Interviewer: The target is a DUF2750 domain-containing protein from Acinetobacter: MLILGKLKNNHTFWNVDYMEVTLDQVRSVFEDVRQNRMTREEASVWAFSVISASDNDSLTLIPNEKKDKVWKGIEFLGGIDLIGIPDGYLFNEEDIIIAMTELI

The starting nanobody, numbered sequentially along its chain, is: EVQLVESGGGLVQPGGSLTLSCAASGFTFRLVYMAWYRQAPGKKRELVAGVLSNVFTRYMDSVKGRFTISRDNAKNSVYLQMNSLRAEDTAVYYCAAYVLLSSPGVELYWGQGTLVTVSS

Folding the sequences together gives this model.
């Protein structure tokens, strides 16, 4: 009997942590950061979890015809909490607005 | 070990052009952000231009329209095309990379720098 998503013991070859990420979800994360409902650090952690799923071939981006926009948004969010030199966030609020307009 | 190797610096007349290159190696993880910084004598090191995952570019105001950053992810390389160079662009230019490591988080690495001199 084959159980999708998991095989017992040493024969497990499915990753049960499969992710689906939509363009609407990415847009919501951007807006949550802008509205101070989510910190930049929280958004970055989420974005890297999506990137990790991609690295493990366990990610679907929805809708397929806009998957490049979804991915570009995820990549920006991964770096949204980077610290510039000498201090403060590398990207300011104008940069976030530009990313929302141009990437997603 | 992570290495960043810059090239392309040199002496050029005002109004001239140079292309800087930086190749990153020595890691098995993700390059998150690559950038060029510069430091003139007696000045603080400052961001010139950066590119996040080949999706978002950023420039300091004084170089907008004159400098263009680009990135080749297949070669783990970043380039800075510098046009309309001015004397105040004279500095040591440093390649920087924020690298995602397996544990923990993102770390910043620097190259050794390449000197750009803009002089008559």

Designer: All the structures and binding effects here come from computer models, and none is measured.

Interviewer: The first candidate makes two replacements in the nanobody's CDR2, F56R and R58W. How does it compare?

Designer: It is expected to be a far weaker binder, so the start remains our template, the best design so far. There, F56 rests against target F76, F91, D95, I98 and A99, while R58 touches target F91, hydrogen-bonds to the L90 backbone and forms a salt bridge with D95. The candidate cannot be placed reliably on the target, so its contacts are unknown. Putting charge in a mostly hydrophobic patch and removing a salt bridge could both hurt.

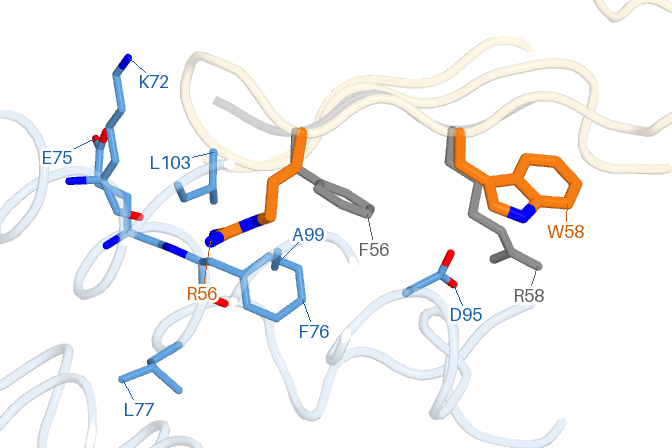
F56R and R58W overlaid on the template's pose near target F76, D95 and A99, with old side chains gray, new ones orange and target residues blue. The close-ups each come from a single predicted structure, whose polar contacts are dashed; the discussion ignores those that don't recur across predictions.

Interviewer: What about F29G in CDR1 together with R58K?

Designer: This predicts a far stronger binder, which becomes the template. K58 keeps arginine's interactions with target L90, F91 and D95, and now also lies against D95. Position 29 has no consistent target contact before or after, and binder V55 loses touch with target L103. Lysine may fit better beside the aspartate, or glycine may let CDR1 relax, but their effects cannot be separated.

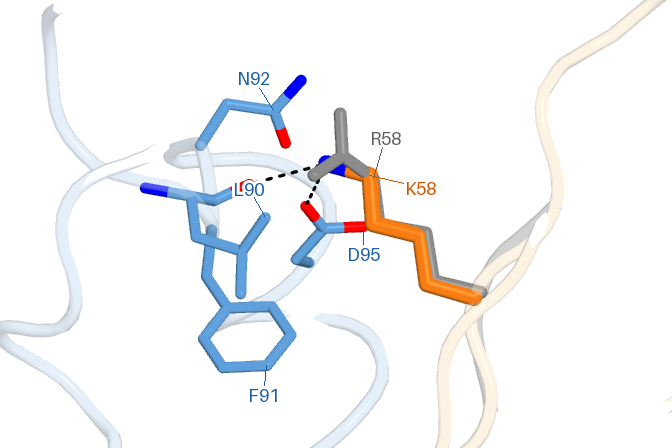
R58K beside target L90, F91, N92 and D95.

Interviewer: How does L100R in CDR3 fare?

Designer: It is expected to bind more strongly and is carried forward. Leucine contacts only target F48. Arginine keeps that contact, adding a hydrogen bond to the target's G78 backbone and a salt bridge with D81. Its long stem and charged tip seem to suit a spot where an aromatic ring neighbours an acid. Binder V32 also gains contact with target L82, and binder S103 with F48.

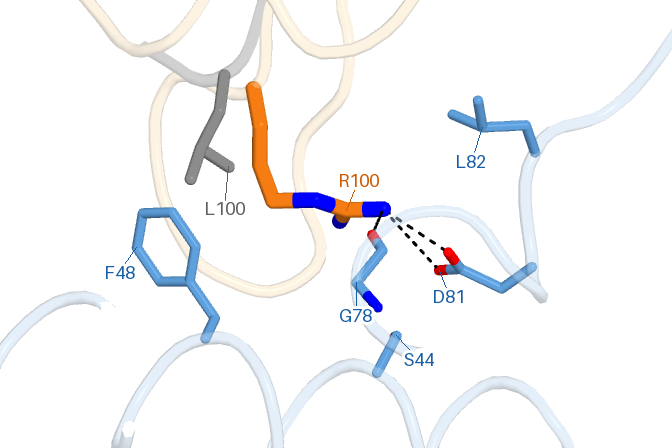
L100R with target F48, G78, D81 and L82.

Interviewer: And Y33V in CDR1 with P104G in CDR3?

Designer: A stronger binder is predicted, and both replacements join the template. Valine touches the same target residues as tyrosine: L82, L90 and F91. Binder L47 and Y98 now reach target L90, perhaps because the smaller side chain leaves room. Position 104 gives up a glancing contact with target D81, and binder S103 leaves F48. Glycine could also loosen the loop, so the gain belongs to the pair.

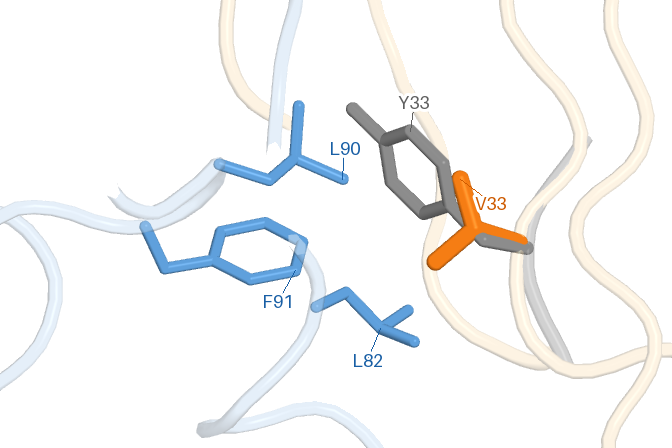
Y33V with target L82, L90 and F91.

Interviewer: What happens with S53L in CDR2 and Y98R in CDR3?

Designer: That candidate is expected to be a weaker binder and is set aside. Leucine touches target E75 but cannot make serine's hydrogen bond to it. R98 retains tyrosine's contacts with target L82 and L90 and the hydrogen bond to the I83 backbone, though charge may suit those leucines poorly. Binder V33 loses target L82 and F91, while binder R100 gains a hydrogen bond to S44. Either replacement could be responsible.

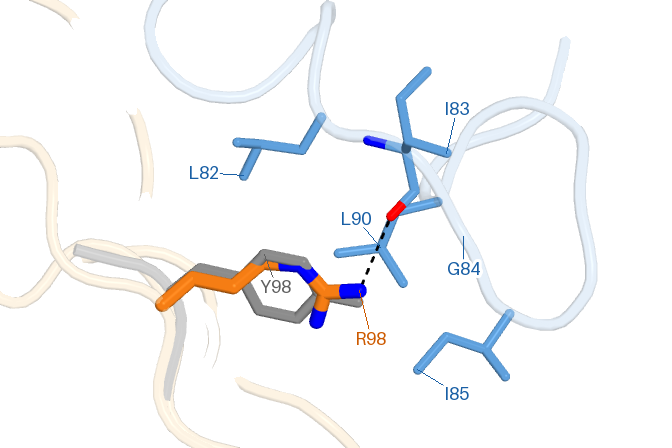
Y98R near target L82, I83, I85 and L90.

Interviewer: Take L52F in CDR2 with S102V in CDR3.

Designer: The prediction is a much weaker binder, so the template stands. Phenylalanine meets the same target residues as leucine, E75, F76, G79 and F91, and position 102 only grazes target F48 either way. Binder V55 loses target E75. These contacts hardly explain so large a drop, although the ring may be too bulky for leucine's place.

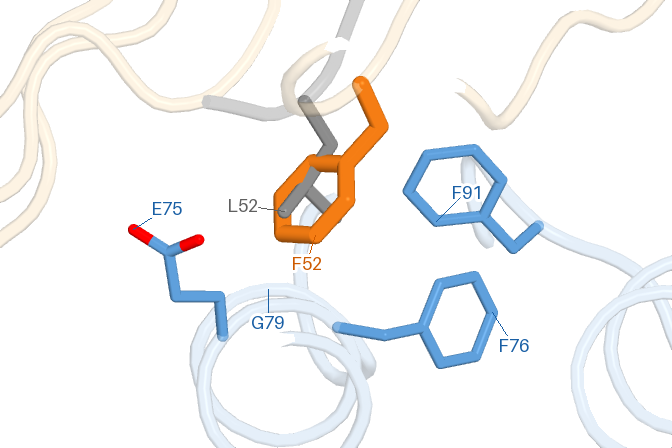
L52F among target E75, F76, G79 and F91.

Interviewer: What do L101G and E107D, both in CDR3, do?

Designer: Predicted binding is about the same, and neither is adopted. Position 101 only brushes target F48 as leucine or glycine, and neither acid at 107 has a steady partner on the target. These side chains appear to contribute little.

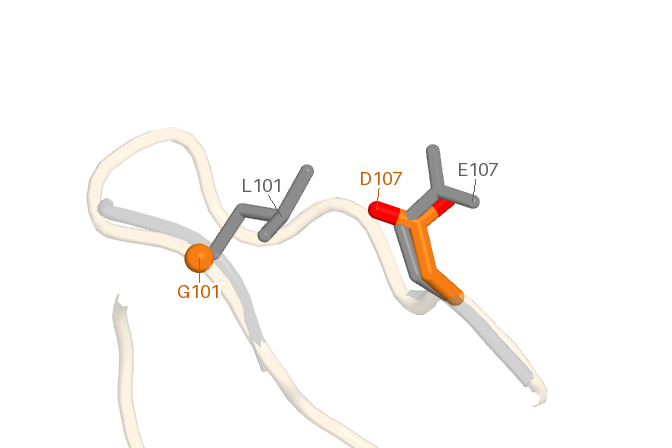
L101G and E107D, with no target residue close enough to draw.

Interviewer: How about V55Y in CDR2?

Designer: It is expected to be a comparable binder, so valine stays. Tyrosine keeps the contacts with target K72 and E75, reaches L103 and hydrogen-bonds to E75. Binder F56 also gains target L103, while binder L52 loses G79. Added contacts do not necessarily bring a predicted advantage.

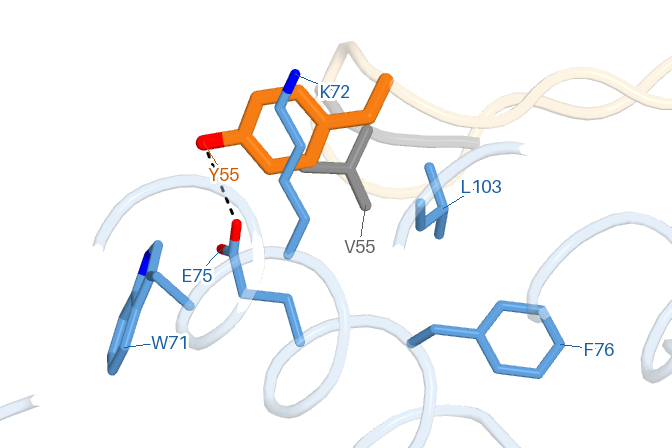
V55Y near target K72, E75 and L103.

Interviewer: And L52K alone?

Designer: A far weaker binder is expected, and the template keeps leucine. Lysine still touches target F76, G79 and F91 and hydrogen-bonds to the F76 backbone, but no longer contacts E75. Binder S53 also loses its hydrogen bond to E75. Farther away, binder R30 trades target I51 for F48, and binder R100 gains a hydrogen bond to S44. The new bonds probably cannot repay the cost of confining a charge between aromatic rings.

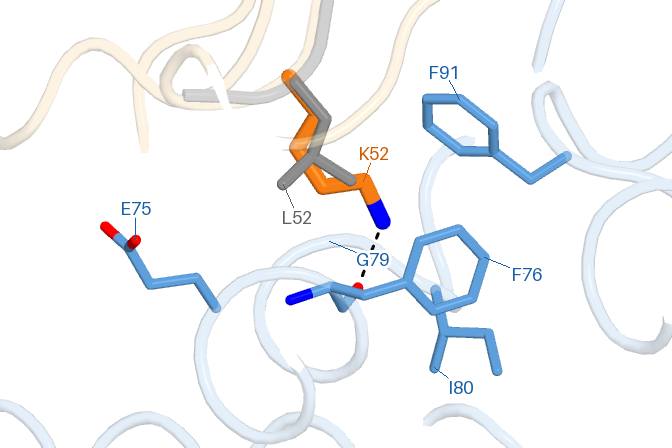
L52K with target E75, F76, G79 and F91.

Interviewer: What does S102W give?

Designer: Essentially unchanged binding in the model, so the template is unchanged too. Serine only skims target F48, and tryptophan finds no lasting contact despite its size.

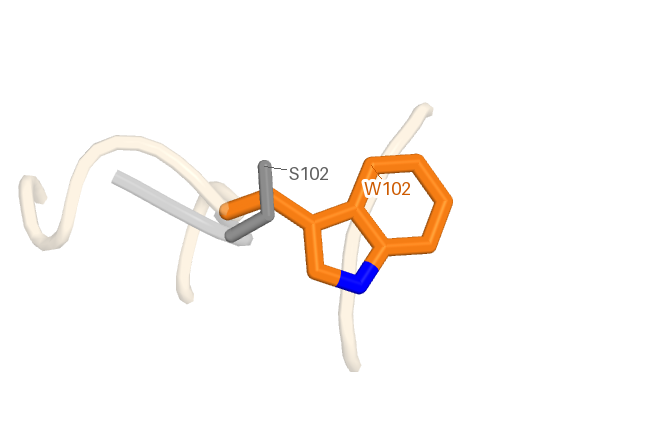
S102W, with no target residue near enough to show.

Interviewer: And S102I at the same position?

Designer: This candidate is expected to bind about as well as the template and is not retained. Isoleucine has no steady target contact, so its hydrophobic surface apparently goes unused. Binder R30 picks up target F48 without evident benefit.

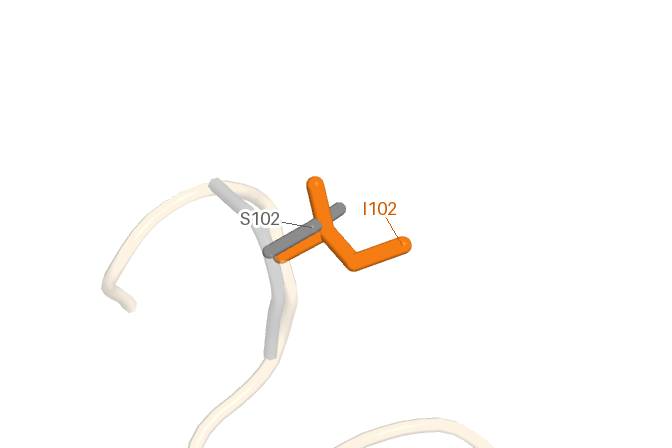
S102I, with no target residue within drawing range.

Interviewer: Suppose CDR3 takes V99I and G105K.

Designer: The modelled binder is neither stronger nor weaker, and the template stays. Neither position engages the target consistently before or after, which may explain why added bulk and charge are tolerated.

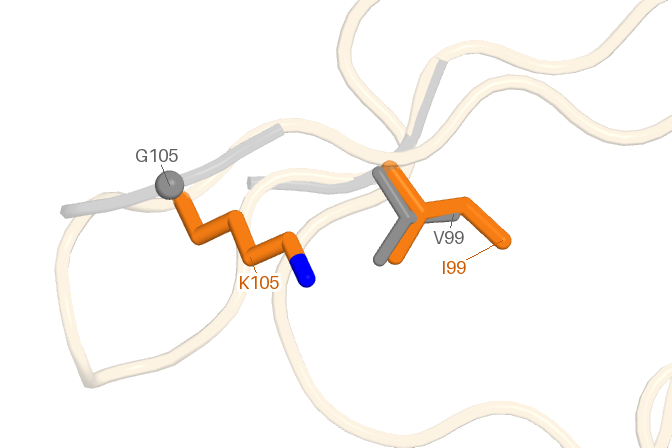
V99I and G105K, with no target residue close enough to appear.

Interviewer: What about F56S combined with R100Q?

Designer: Together they are expected to make a weaker binder, and both are dropped. Serine keeps target F76 but loses F91, D95, I98 and A99. Glutamine stays against target F48 but lacks the G78 backbone hydrogen bond and the D81 salt bridge. Binder S53 loses its bond to target E75, while binder V32 gains F48. Both lost hydrophobic cover and lost charge pairing plausibly contribute.

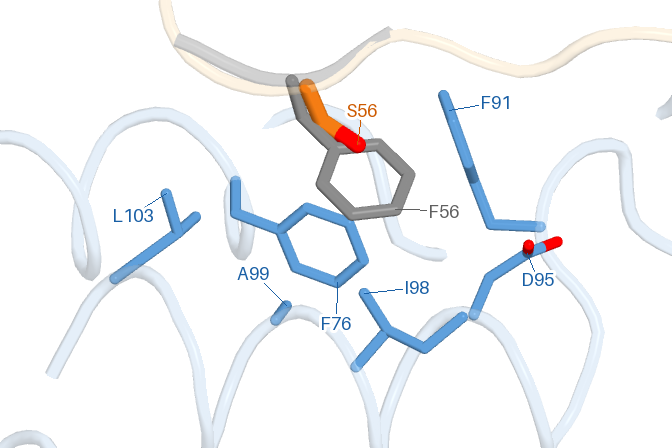
F56S near target F76, F91, D95, I98 and A99.

Interviewer: How do R100F and S102F compare with the template?

Designer: Weaker binding is predicted, so neither is kept. F100 lies against target F48 and L82, but its ring cannot reproduce arginine's bonds to G78 and D81. Position 102 exchanges a faint contact with target F48 for faint ones with M1 and L2. Since other replacements at 102 alone are neutral, losing arginine is the likelier cause, though it is not isolated.

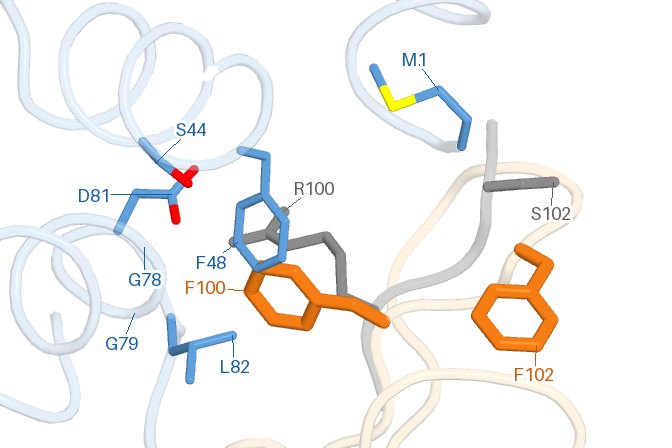
R100F and S102F with target M1, F48, G78, D81 and L82.

Interviewer: What comes of V55I with S102T?

Designer: An equivalent binder is expected, leaving the template as it is. Isoleucine keeps target K72 and E75 and adds F76, while threonine loses serine's marginal contact with F48. Both positions seem permissive.

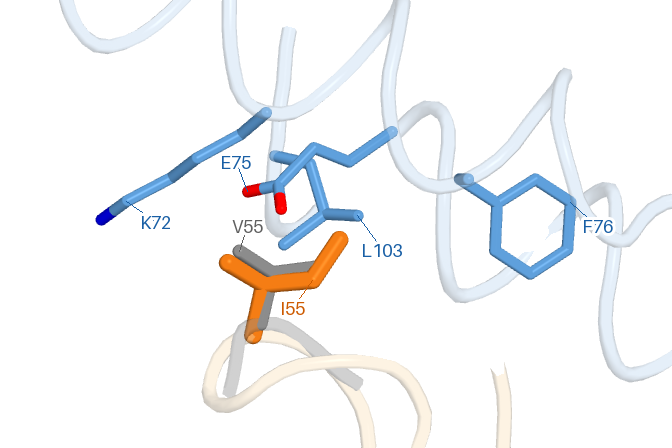
V55I beside target K72, E75, F76 and L103.

Interviewer: And F56I by itself?

Designer: It is expected to be a weaker binder, so phenylalanine remains. Isoleucine holds target F76 and A99 and gains L103, but loses F91, D95 and I98. Hydrophobicity alone seems insufficient here, since the broad ring spans a patch that the shorter, branched side chain only partly covers.

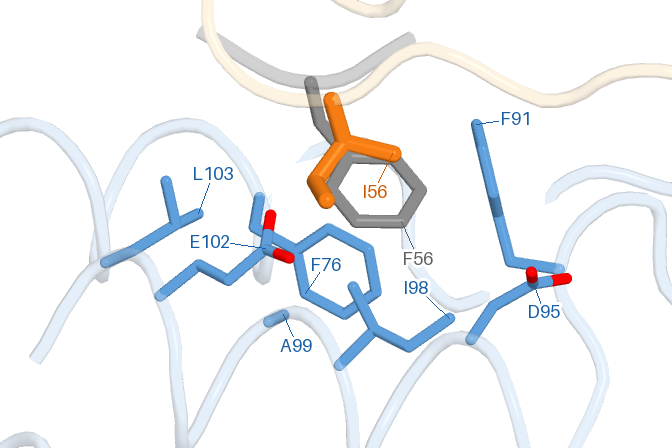
F56I with target F76, F91, I98, A99 and L103.

Interviewer: What is the effect of L52P?

Designer: The models point to a much weaker binder, and it is not adopted. Proline retains target F91 but loses E75, F76 and G79. Binder S53 now touches target E75 without a hydrogen bond, and binder V55 loses E75 altogether, although binder F56 gains L103. Proline probably underfills the site and may distort CDR2.

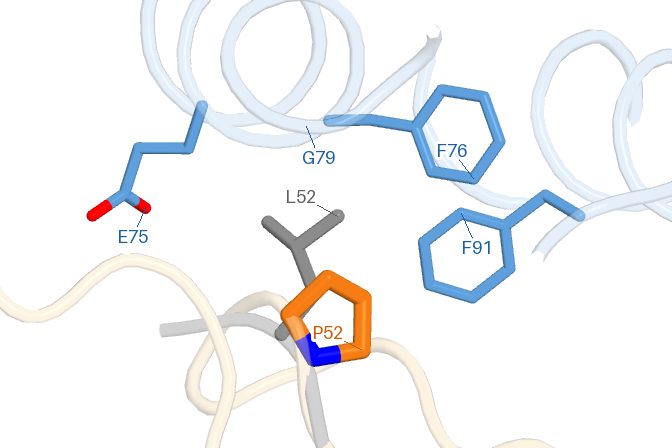
L52P near target E75, F76, G79 and F91.

Interviewer: Which design ranks highest overall?

Designer: The template carrying F29G, Y33V, R58K, L100R and P104G, which has a confidently modelled interface and is expected to be a far stronger binder than the start: EVQLVESGGGLVQPGGSLTLSCAASGFTGRLVVMAWYRQAPGKKRELVAGVLSNVFTKYMDSVKGRFTISRDNAKNSVYLQMNSLRAEDTAVYYCAAYVRLSSGGVELYWGQGTLVTVSS

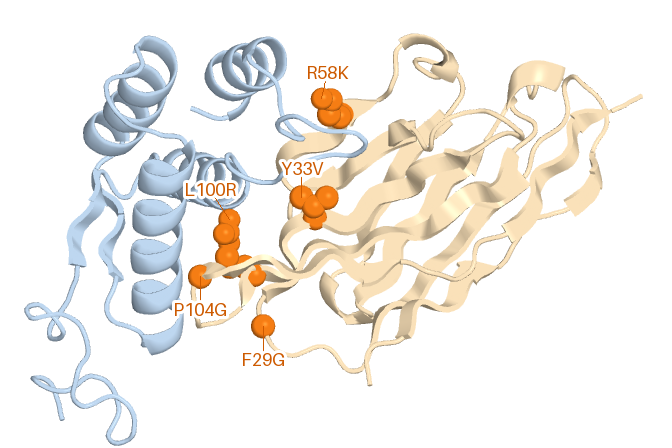
The whole final complex, with the target pale blue, the binder pale orange and side chains that differ from the start as orange spheres.

Interviewer: What does this target want from a binder?

Designer: The predictions favor well-fitted hydrophobic side chains flanked by paired charges. In CDR2, that means leucine at 52 and phenylalanine at 56 against target F76 and F91. Binder V32, V33, L47, Y98 and V106 cover the target's L82 and L90 surface, while binder Y37, L108 and W110 meet I85.

Around these, the favored design pairs binder R30 with target D55, K58 with target D95 and R100 with target D81, and binder S53 hydrogen-bonds to target E75. Only the gain from R100 is isolated, since K58 arrives with G29, and V33 with G104.

Binder positions 55, 99, 101, 102, 105 and 107 tolerate change without predicted gain. The predictions argue most clearly against lysine or proline at 52 and against trading the ring at 56 for isoleucine. Paired replacements also suggest avoiding a ring at 52, an uncharged residue at 100, and the combinations S53L with Y98R and F56R with R58W.